Substitutions in a nanobody against an Acidobacteriota protein

The starting design is a 115-residue nanobody that sits mainly against loops of its target, a carboxypeptidase regulatory-like domain-containing protein from unclassified Acidobacteriota. All structures and binding changes here are computed, not measured.

Target: MRGVTRTWFVFLLVFLFPGLLPTSSAWAQIATAELNGRVTDESGAVLPGATVTVTQTATGLVRTVVTESTGTYLISNLPTGPYRLEVMLQGFRTYVQTGIVLQVGATPIINAVLASSRSGSSSCRCRAVRSPTSS

Starting nanobody: QVQLQESGGGLVQAGGSLRLSCAASGSISGILGWTWYRQAPGKQREWVATMLSSGREYYASSVEGRFTLSRDNAKNTVYLQMNSLKPEDTAVYYCNLITRSGTYWGQGTQVTVSS

Folding the sequences together gives this model.
Amino acid sequence: MRGVTRTWFVFLLVFLFPGLLPTSSAWAQIATAELNGRVTDESGAVLPGATVTVTQTATGLVRTVVTESTGTYLISNLPTGPYRLEVMLQGFRTYVQTGIVLQVGATPIINAVLASSRSGSSSCRCRAVRSPTSS
Amino acid sequence: QVQLQESGGGLVQAGGSLRLSCAASGSISGILGWTWYRQAPGKQREWVATMLSSGREYYASSVEGRFTLSRDNAKNTVYLQMNSLKPEDTAVYYCNLITRSGTYWGQGTQVTVSS
């Protein structure tokens, strides 16, 4: 008879103890930051279609975007922490920046200048709205 | 969702010319650029030329001065005019379309340059 009472008391303590654990952190609070910037060649011309890859070096999280027609990019909703940024476009050397540390609500601007790949020259006819060969 | 069709390949003697075409069809919006690659048997795929939506053109040094990009926006088509062809230009030529939503590849067209 009394043994049942003792067992109930022990179970009651175990039940109360889980309530003291950090239940207030049941949400996986995702601290967010953004990266944005502009990608150009060495002459300052914008580079649409360049691939911007960010890697959170602590976790291996990878996000990838392409630059818009203006050469700009935006990567939203990034967890805080350390990042490596890579920018790639065929015919160019890959741009790499390390040591990017994102804090909550940070919106750093990281611009990249891509150098042409070994002996990759540009025969640029720099007019965005017309075909270089048609005029 | 986007389909690419390359054409214009074939057999040509050294010093000859070919014009490759890459026509895009489907739901095409937000074109950012076109890229040509080539791959010879047993070799790595090699970048050849890029035309960005800005109109800027970039060429590999091995083809600069011999190859010329052009486009027809009404047909969503890019062209690669290949002049002064050499046996080392022999490869399968691939078109790649860069869009805001992703990149798309053609199936390739064979170019063979005989001496």

Residues are numbered sequentially along each chain, not by an antibody scheme. In CDR2, the binder's L52, R56 and Y58 meet a patch that includes target D41, L47, P48, L89 and F92. Framework residues Y37 and W47 rest on target Q90, while L32 in CDR1 and R100 in CDR3 reach target E68. Each mutant is compared with the baseline, the best design so far.

True or false: E57I+T103Q would boost affinity for the target. Binder E57 in CDR2 grazes target S123, C124 and R125, while T103 in CDR3 has no lasting contact.

Prediction: False; affinity drops sharply, and the mutant has no reliable placement. Losing a negative charge near target R125 may matter, but such faint contacts hardly explain the result.

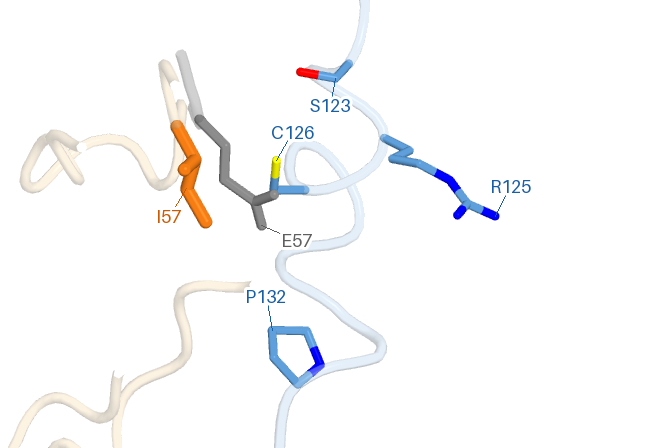
E57I near target S123, R125 and C126, with the old side chain gray, the new one orange and target residues blue. Dashes in these pictures mark polar contacts in a single prediction; the text follows the consensus of the predictions, so the two can differ.

Does L32S+T99F do anything to binding? Binder L32 lies against target P48, G49, E68 and S69, whereas T99 in CDR3 makes no regular contact.

Prediction: Yes, it weakens it greatly, leaving the binding position uncertain. A small, polar serine probably cannot cover the surface that leucine does, although the bulky F99 could also be responsible.

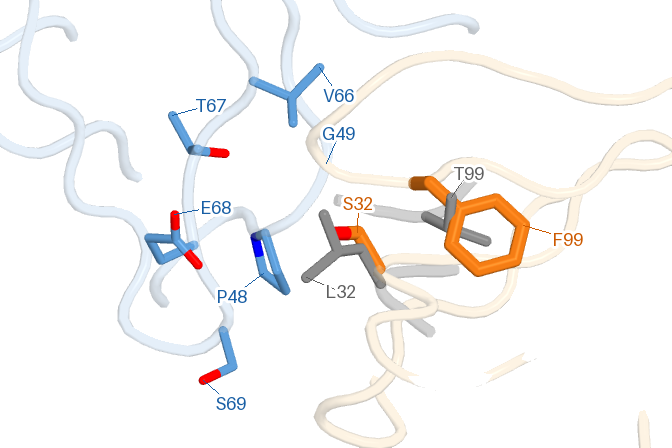
L32S+T99F overlaid on the baseline pose, with target P48, G49, E68 and S69.

What happens when the binder carries R56D? R56 forms a salt bridge with target D41, hydrogen-bonds to S43 and leans on A45 and C126.

Prediction: Binding probably deteriorates severely, and no dependable complex emerges. Aspartate is shorter and reverses the charge, so it likely trades attraction to target D41 for repulsion.

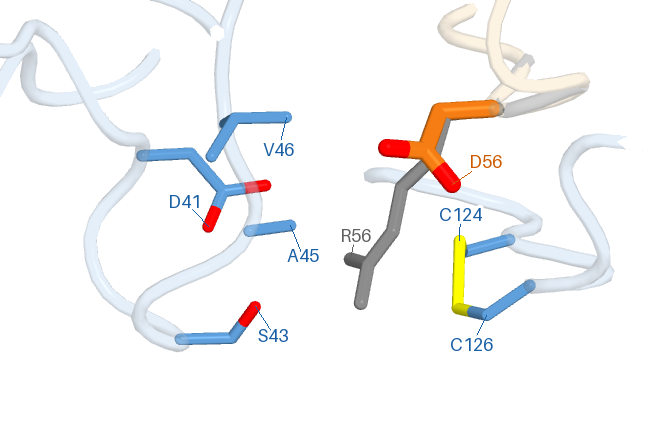
R56D overlaid on the baseline pose, with target D41, S43, A45 and C126.

True or false: Y59D would raise affinity. Binder Y59, in CDR2, only brushes target S123 and R125.

Prediction: True, affinity goes up. D59 forms salt bridges with target R118 and R125, plus a backbone hydrogen bond to R118. The binder shifts, and its E64 also pairs with R118. An acid suits these arginines, though the gain may owe as much to the repositioning. Y59D joins the baseline.

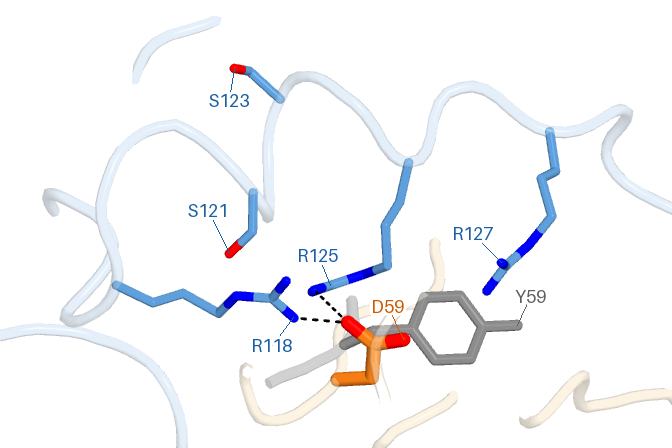
Y59D with target R118, R125 and R127.

Does S54R affect binding at all? Binder S54, in CDR2, sits at the fringe of target V46, P48 and V129.

Prediction: Yes, it weakens it. R54 lies against target V46, and binder R56 picks up contact with C126, yet neither pays off. A long, charged side chain may be a poor match for this nonpolar spot.

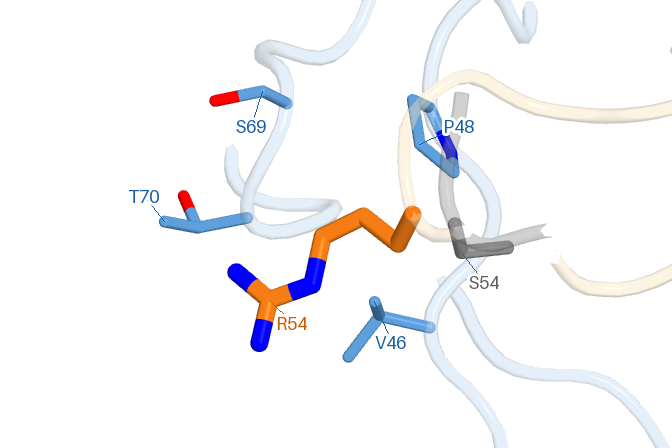
S54R with target V46, P48, S69 and T70.

What happens to binding with L52I? Binder L52 nestles against target L47, P48 and L89.

Prediction: Binding probably deteriorates. I52 keeps target L47 and P48 but loses L89, and binder L32 comes away from target E68. Isoleucine branches closer to the backbone, which may shorten its reach in this pose.

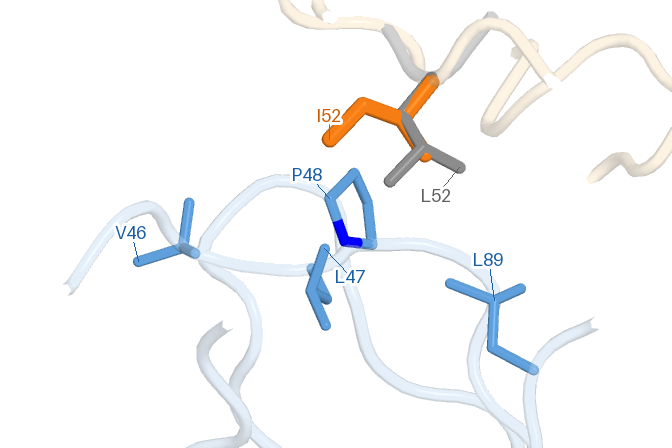
L52I with target V46, L47, P48 and L89.

True or false: L52N+Y58H+D59T+I98T would strengthen binding. Binder L52 covers target L47, P48 and L89, and Y58 hydrogen-bonds to D41 while touching L47 and F92. D59 pairs with target R118 and R125, and I98 in CDR3 skims G49.

Prediction: False; affinity falls steeply, with no trustworthy pose. Polar asparagine on a hydrophobic patch is a plausible cause, but the four substitutions cannot be separated.

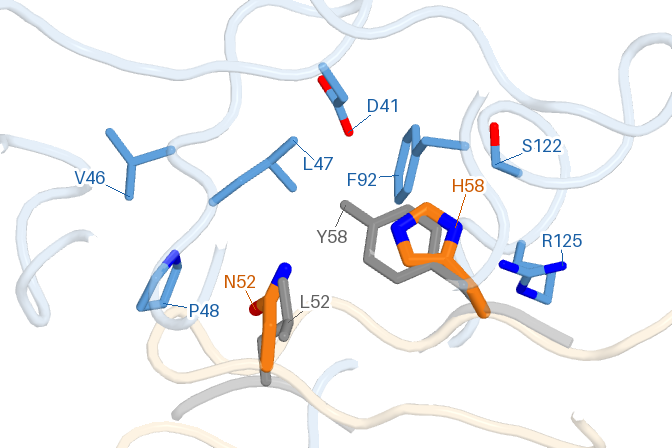
L52N and Y58H overlaid on the baseline pose, with target D41, L47, P48 and F92.

Does S54T+Y58T change binding? Binder S54 has only glancing contact with target V46, P48 and V129, while Y58 bonds to D41 and rests on L47 and F92.

Prediction: Yes, it strengthens it greatly. T54 meets target P48, and T58 hydrogen-bonds to the backbone of Q90 while still touching F92. As the binder shifts, its Y37 bonds to target Q90 and its R56 moves from A45 to F92. Binder E57 and D59 lose salt bridges to target R127 and R125, respectively.

The added methyl at 54 and the smaller side chain at 58 may allow a snugger fit, though neither is tested alone. Both enter the baseline.

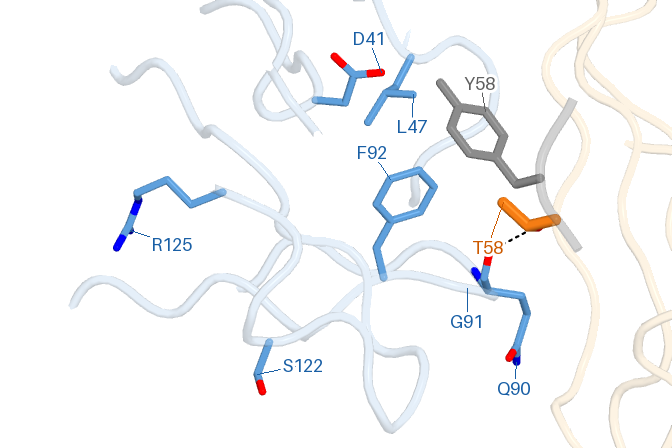
Y58T with target D41, L47, Q90, G91 and F92.

What happens when the binder carries G33A+L52I+I98T+T103N? Binder L52 now touches target P48 and L89, and I98 grazes G49. Neither G33 in CDR1 nor T103 holds a contact.

Prediction: Binding probably improves. I52 reaches target L47, P48 and L89 together, T98 skims G49 and V66, and A33 and N103 make no lasting contact. Binder D59 regains target R125, while L32 loses P48 and G49, and Y37 loses its bond to Q90.

L52I alone was unfavorable earlier, so the shifted pose or the accompanying substitutions may accommodate it better. No single one can be credited, and all four are carried forward.

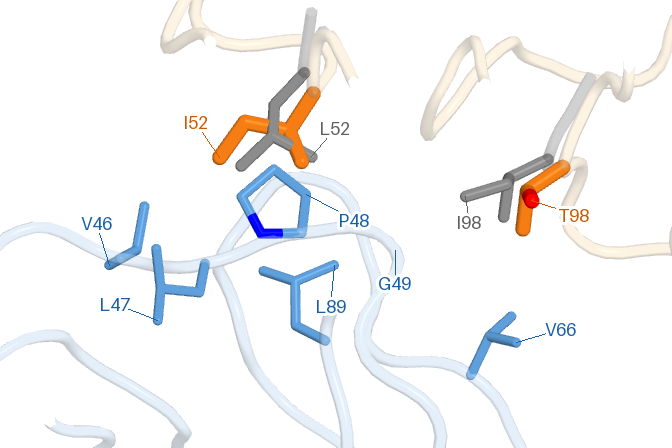
L52I and I98T with target L47, P48, G49, V66 and L89.

True or false: D59Y would increase affinity. Binder D59 has salt bridges to target R118 and R125 and a backbone hydrogen bond to R118.

Prediction: False; affinity stays about level, although the restored tyrosine makes no persistent contact. The rest of the interface may now hold the binder well enough without those bridges. The baseline keeps D59.

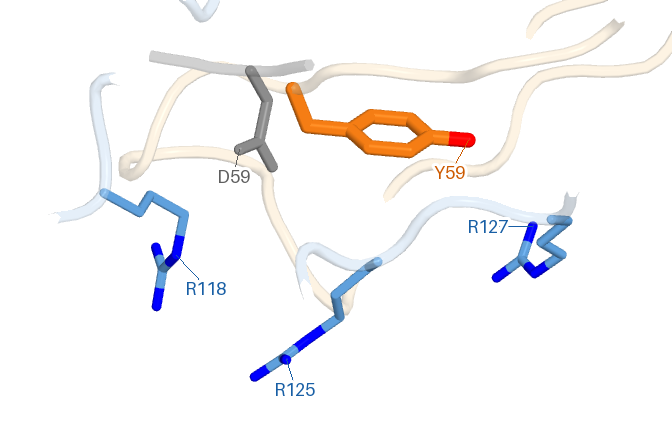
D59Y with target R118, R125 and R127.

Does D59W do anything to binding? It puts a large aromatic ring in place of the aspartate that pairs with target R118 and R125.

Prediction: Not really, it's about neutral. W59 just brushes target R125, while binder E64 gains a salt bridge to R125 and T98 settles on V66. These may offset what is lost. D59 stays.

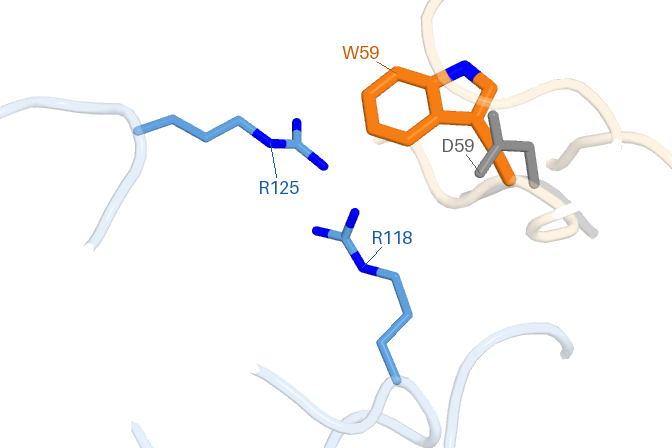
D59W with target R118 and R125.

What happens with D59E, which lengthens the acid facing target R118 and R125 by one carbon?

Prediction: Binding probably stays level. E59 only skims target S121, S122, S123 and R125, and binder T98 again meets V66. Keeping the charge does not keep the bridges, and they appear dispensable in this design. The baseline is unchanged.

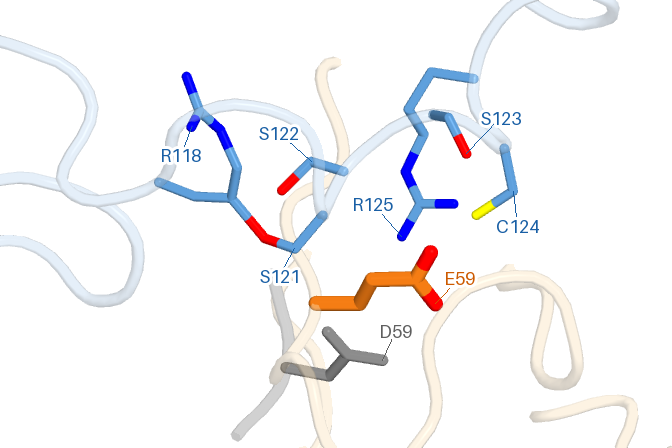
D59E with target R118, S121, S122, S123 and R125.

True or false: L32I+I52V+T54V+R56H would boost affinity. Binder L32 rests on target V66, E68 and S69, I52 on L47, P48 and L89, and T54 on P48. R56 pairs with target D41 and touches F92.

Prediction: False; affinity plunges, and the placement becomes uncertain. Histidine is shorter than arginine and mostly uncharged, so it probably gives up the D41 bridge. The three aliphatic substitutions may also disturb the fit.

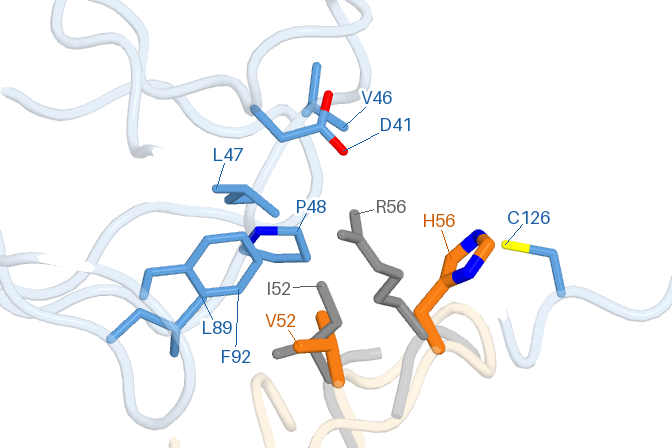
I52V and R56H overlaid on the baseline pose, with target D41, L47, P48, L89 and F92.

Does L32V+T50N+T54S+D59L alter binding? Binder L32 covers target V66, E68 and S69, and T50 in CDR2 grazes Q90. T54 meets target P48, and D59 pairs with R118 and R125.

Prediction: Yes, it weakens it greatly. The binder adopts a different pose, with V32, S54 and L59 making no stable contact. N50 touches target L61 and V62 and hydrogen-bonds to the backbone of G60 and V62. Trimming the side chains at 32 and 54 may loosen the original grip, though the cause is not isolated.

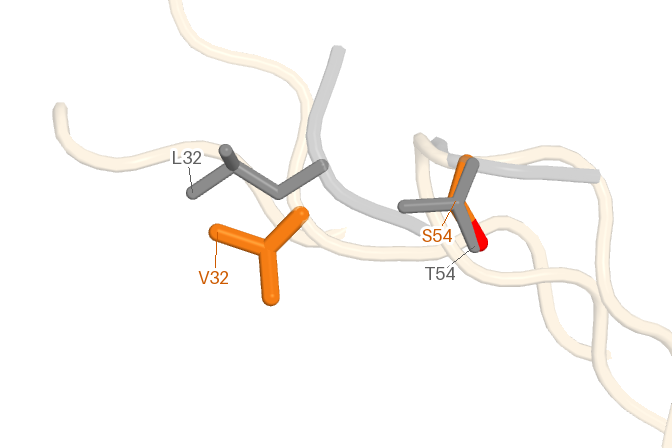
L32V and T54S, with the baseline binder overlaid on the mutant's pose.

What happens when the binder carries L32W+E57R? Binder L32 lies on target V66, E68 and S69, and E57 lightly touches R125.

Prediction: Binding probably deteriorates sharply. W32 sits on target P48, G49 and S69, R57 finds no steady partner, and the pose shifts. Binder D59 loses its hydrogen bond to target R118 and its bridge to R125, and R100 no longer lies against E68. Tryptophan's bulk may displace the binder, and arginine may be repelled by target R125.

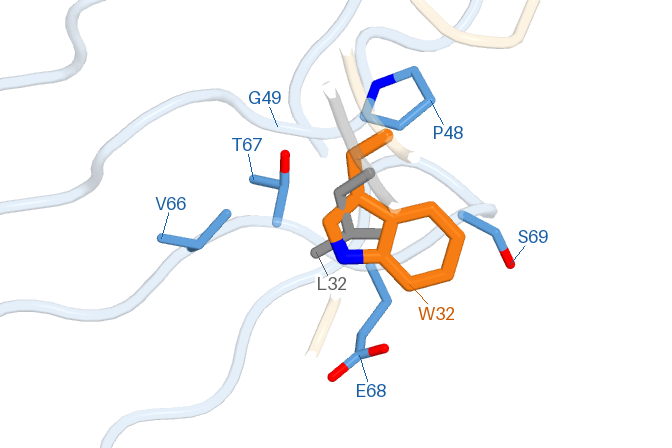
L32W with target P48, G49, V66, E68 and S69.

True or false: restoring four starting residues with I52L+T54S+D59Y+T98I would raise affinity. Binder I52 touches target L47, P48 and L89, T54 meets P48, D59 pairs with R118 and R125, and T98 skims G49 and V66.

Prediction: False; affinity drops heavily, with no convincing pose. D59Y alone was neutral, which points to the other reversions or to their combination with it. The mutant still has T58, so that residue is apparently not sufficient.

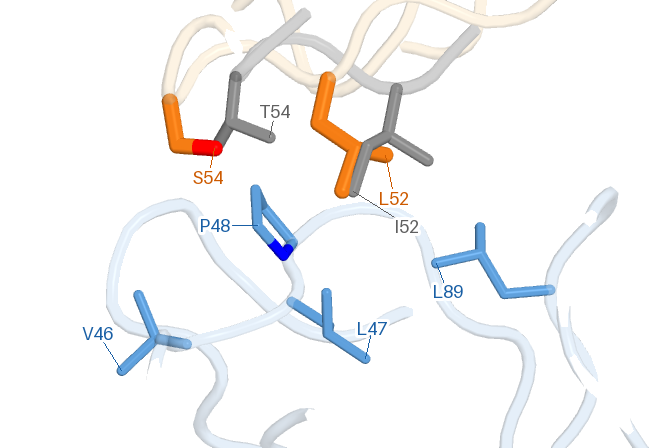
I52L and T54S with target V46, L47, P48 and L89.

The best design overall carries G33A+L52I+S54T+Y58T+Y59D+I98T+T103N. Its interface is modelled with confidence, and it is predicted to bind far better than the start.

Final nanobody: QVQLQESGGGLVQAGGSLRLSCAASGSISGILAWTWYRQAPGKQREWVATMISTGRETDASSVEGRFTLSRDNAKNTVYLQMNSLKPEDTAVYYCNLTTRSGNYWGQGTQVTVSS

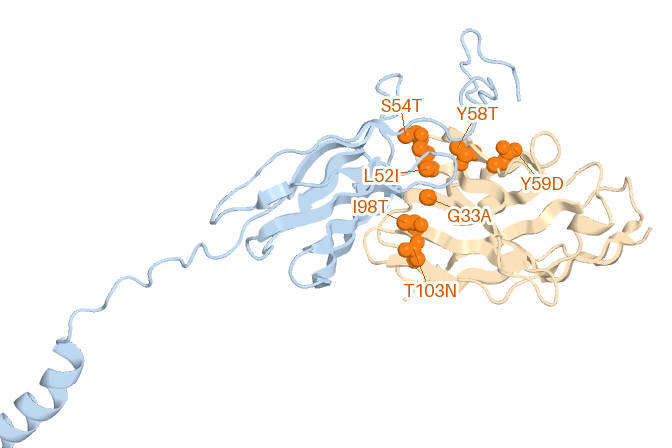
The final complex, with the target pale blue, the binder pale orange and side chains that differ from the start as orange spheres.

For this target, the predictions favor an interface centered on CDR2. Binder position 56 needs a long, positive side chain for target D41. Position 52 suits leucine or isoleucine, depending on context, against target L47, P48 and L89. Threonines at 54 and 58 do well as a pair, one on target P48 and the other on the Q90 backbone and F92. Around them, binder L32 covers target V66, E68 and S69, W47 rests on Q90 and G91, and R100 and E64 pair with target E68 and R118, respectively, though W47, E64 and R100 are never varied. Aspartate at 59 helps early, but tyrosine, tryptophan and glutamate do about as well in the final setting.

The predictions argue against an acid at binder position 56 and arginine at 54. Less certainly, since these come only in combination, they also disfavor replacing L32, putting a polar residue at 52 or removing the acid at 57.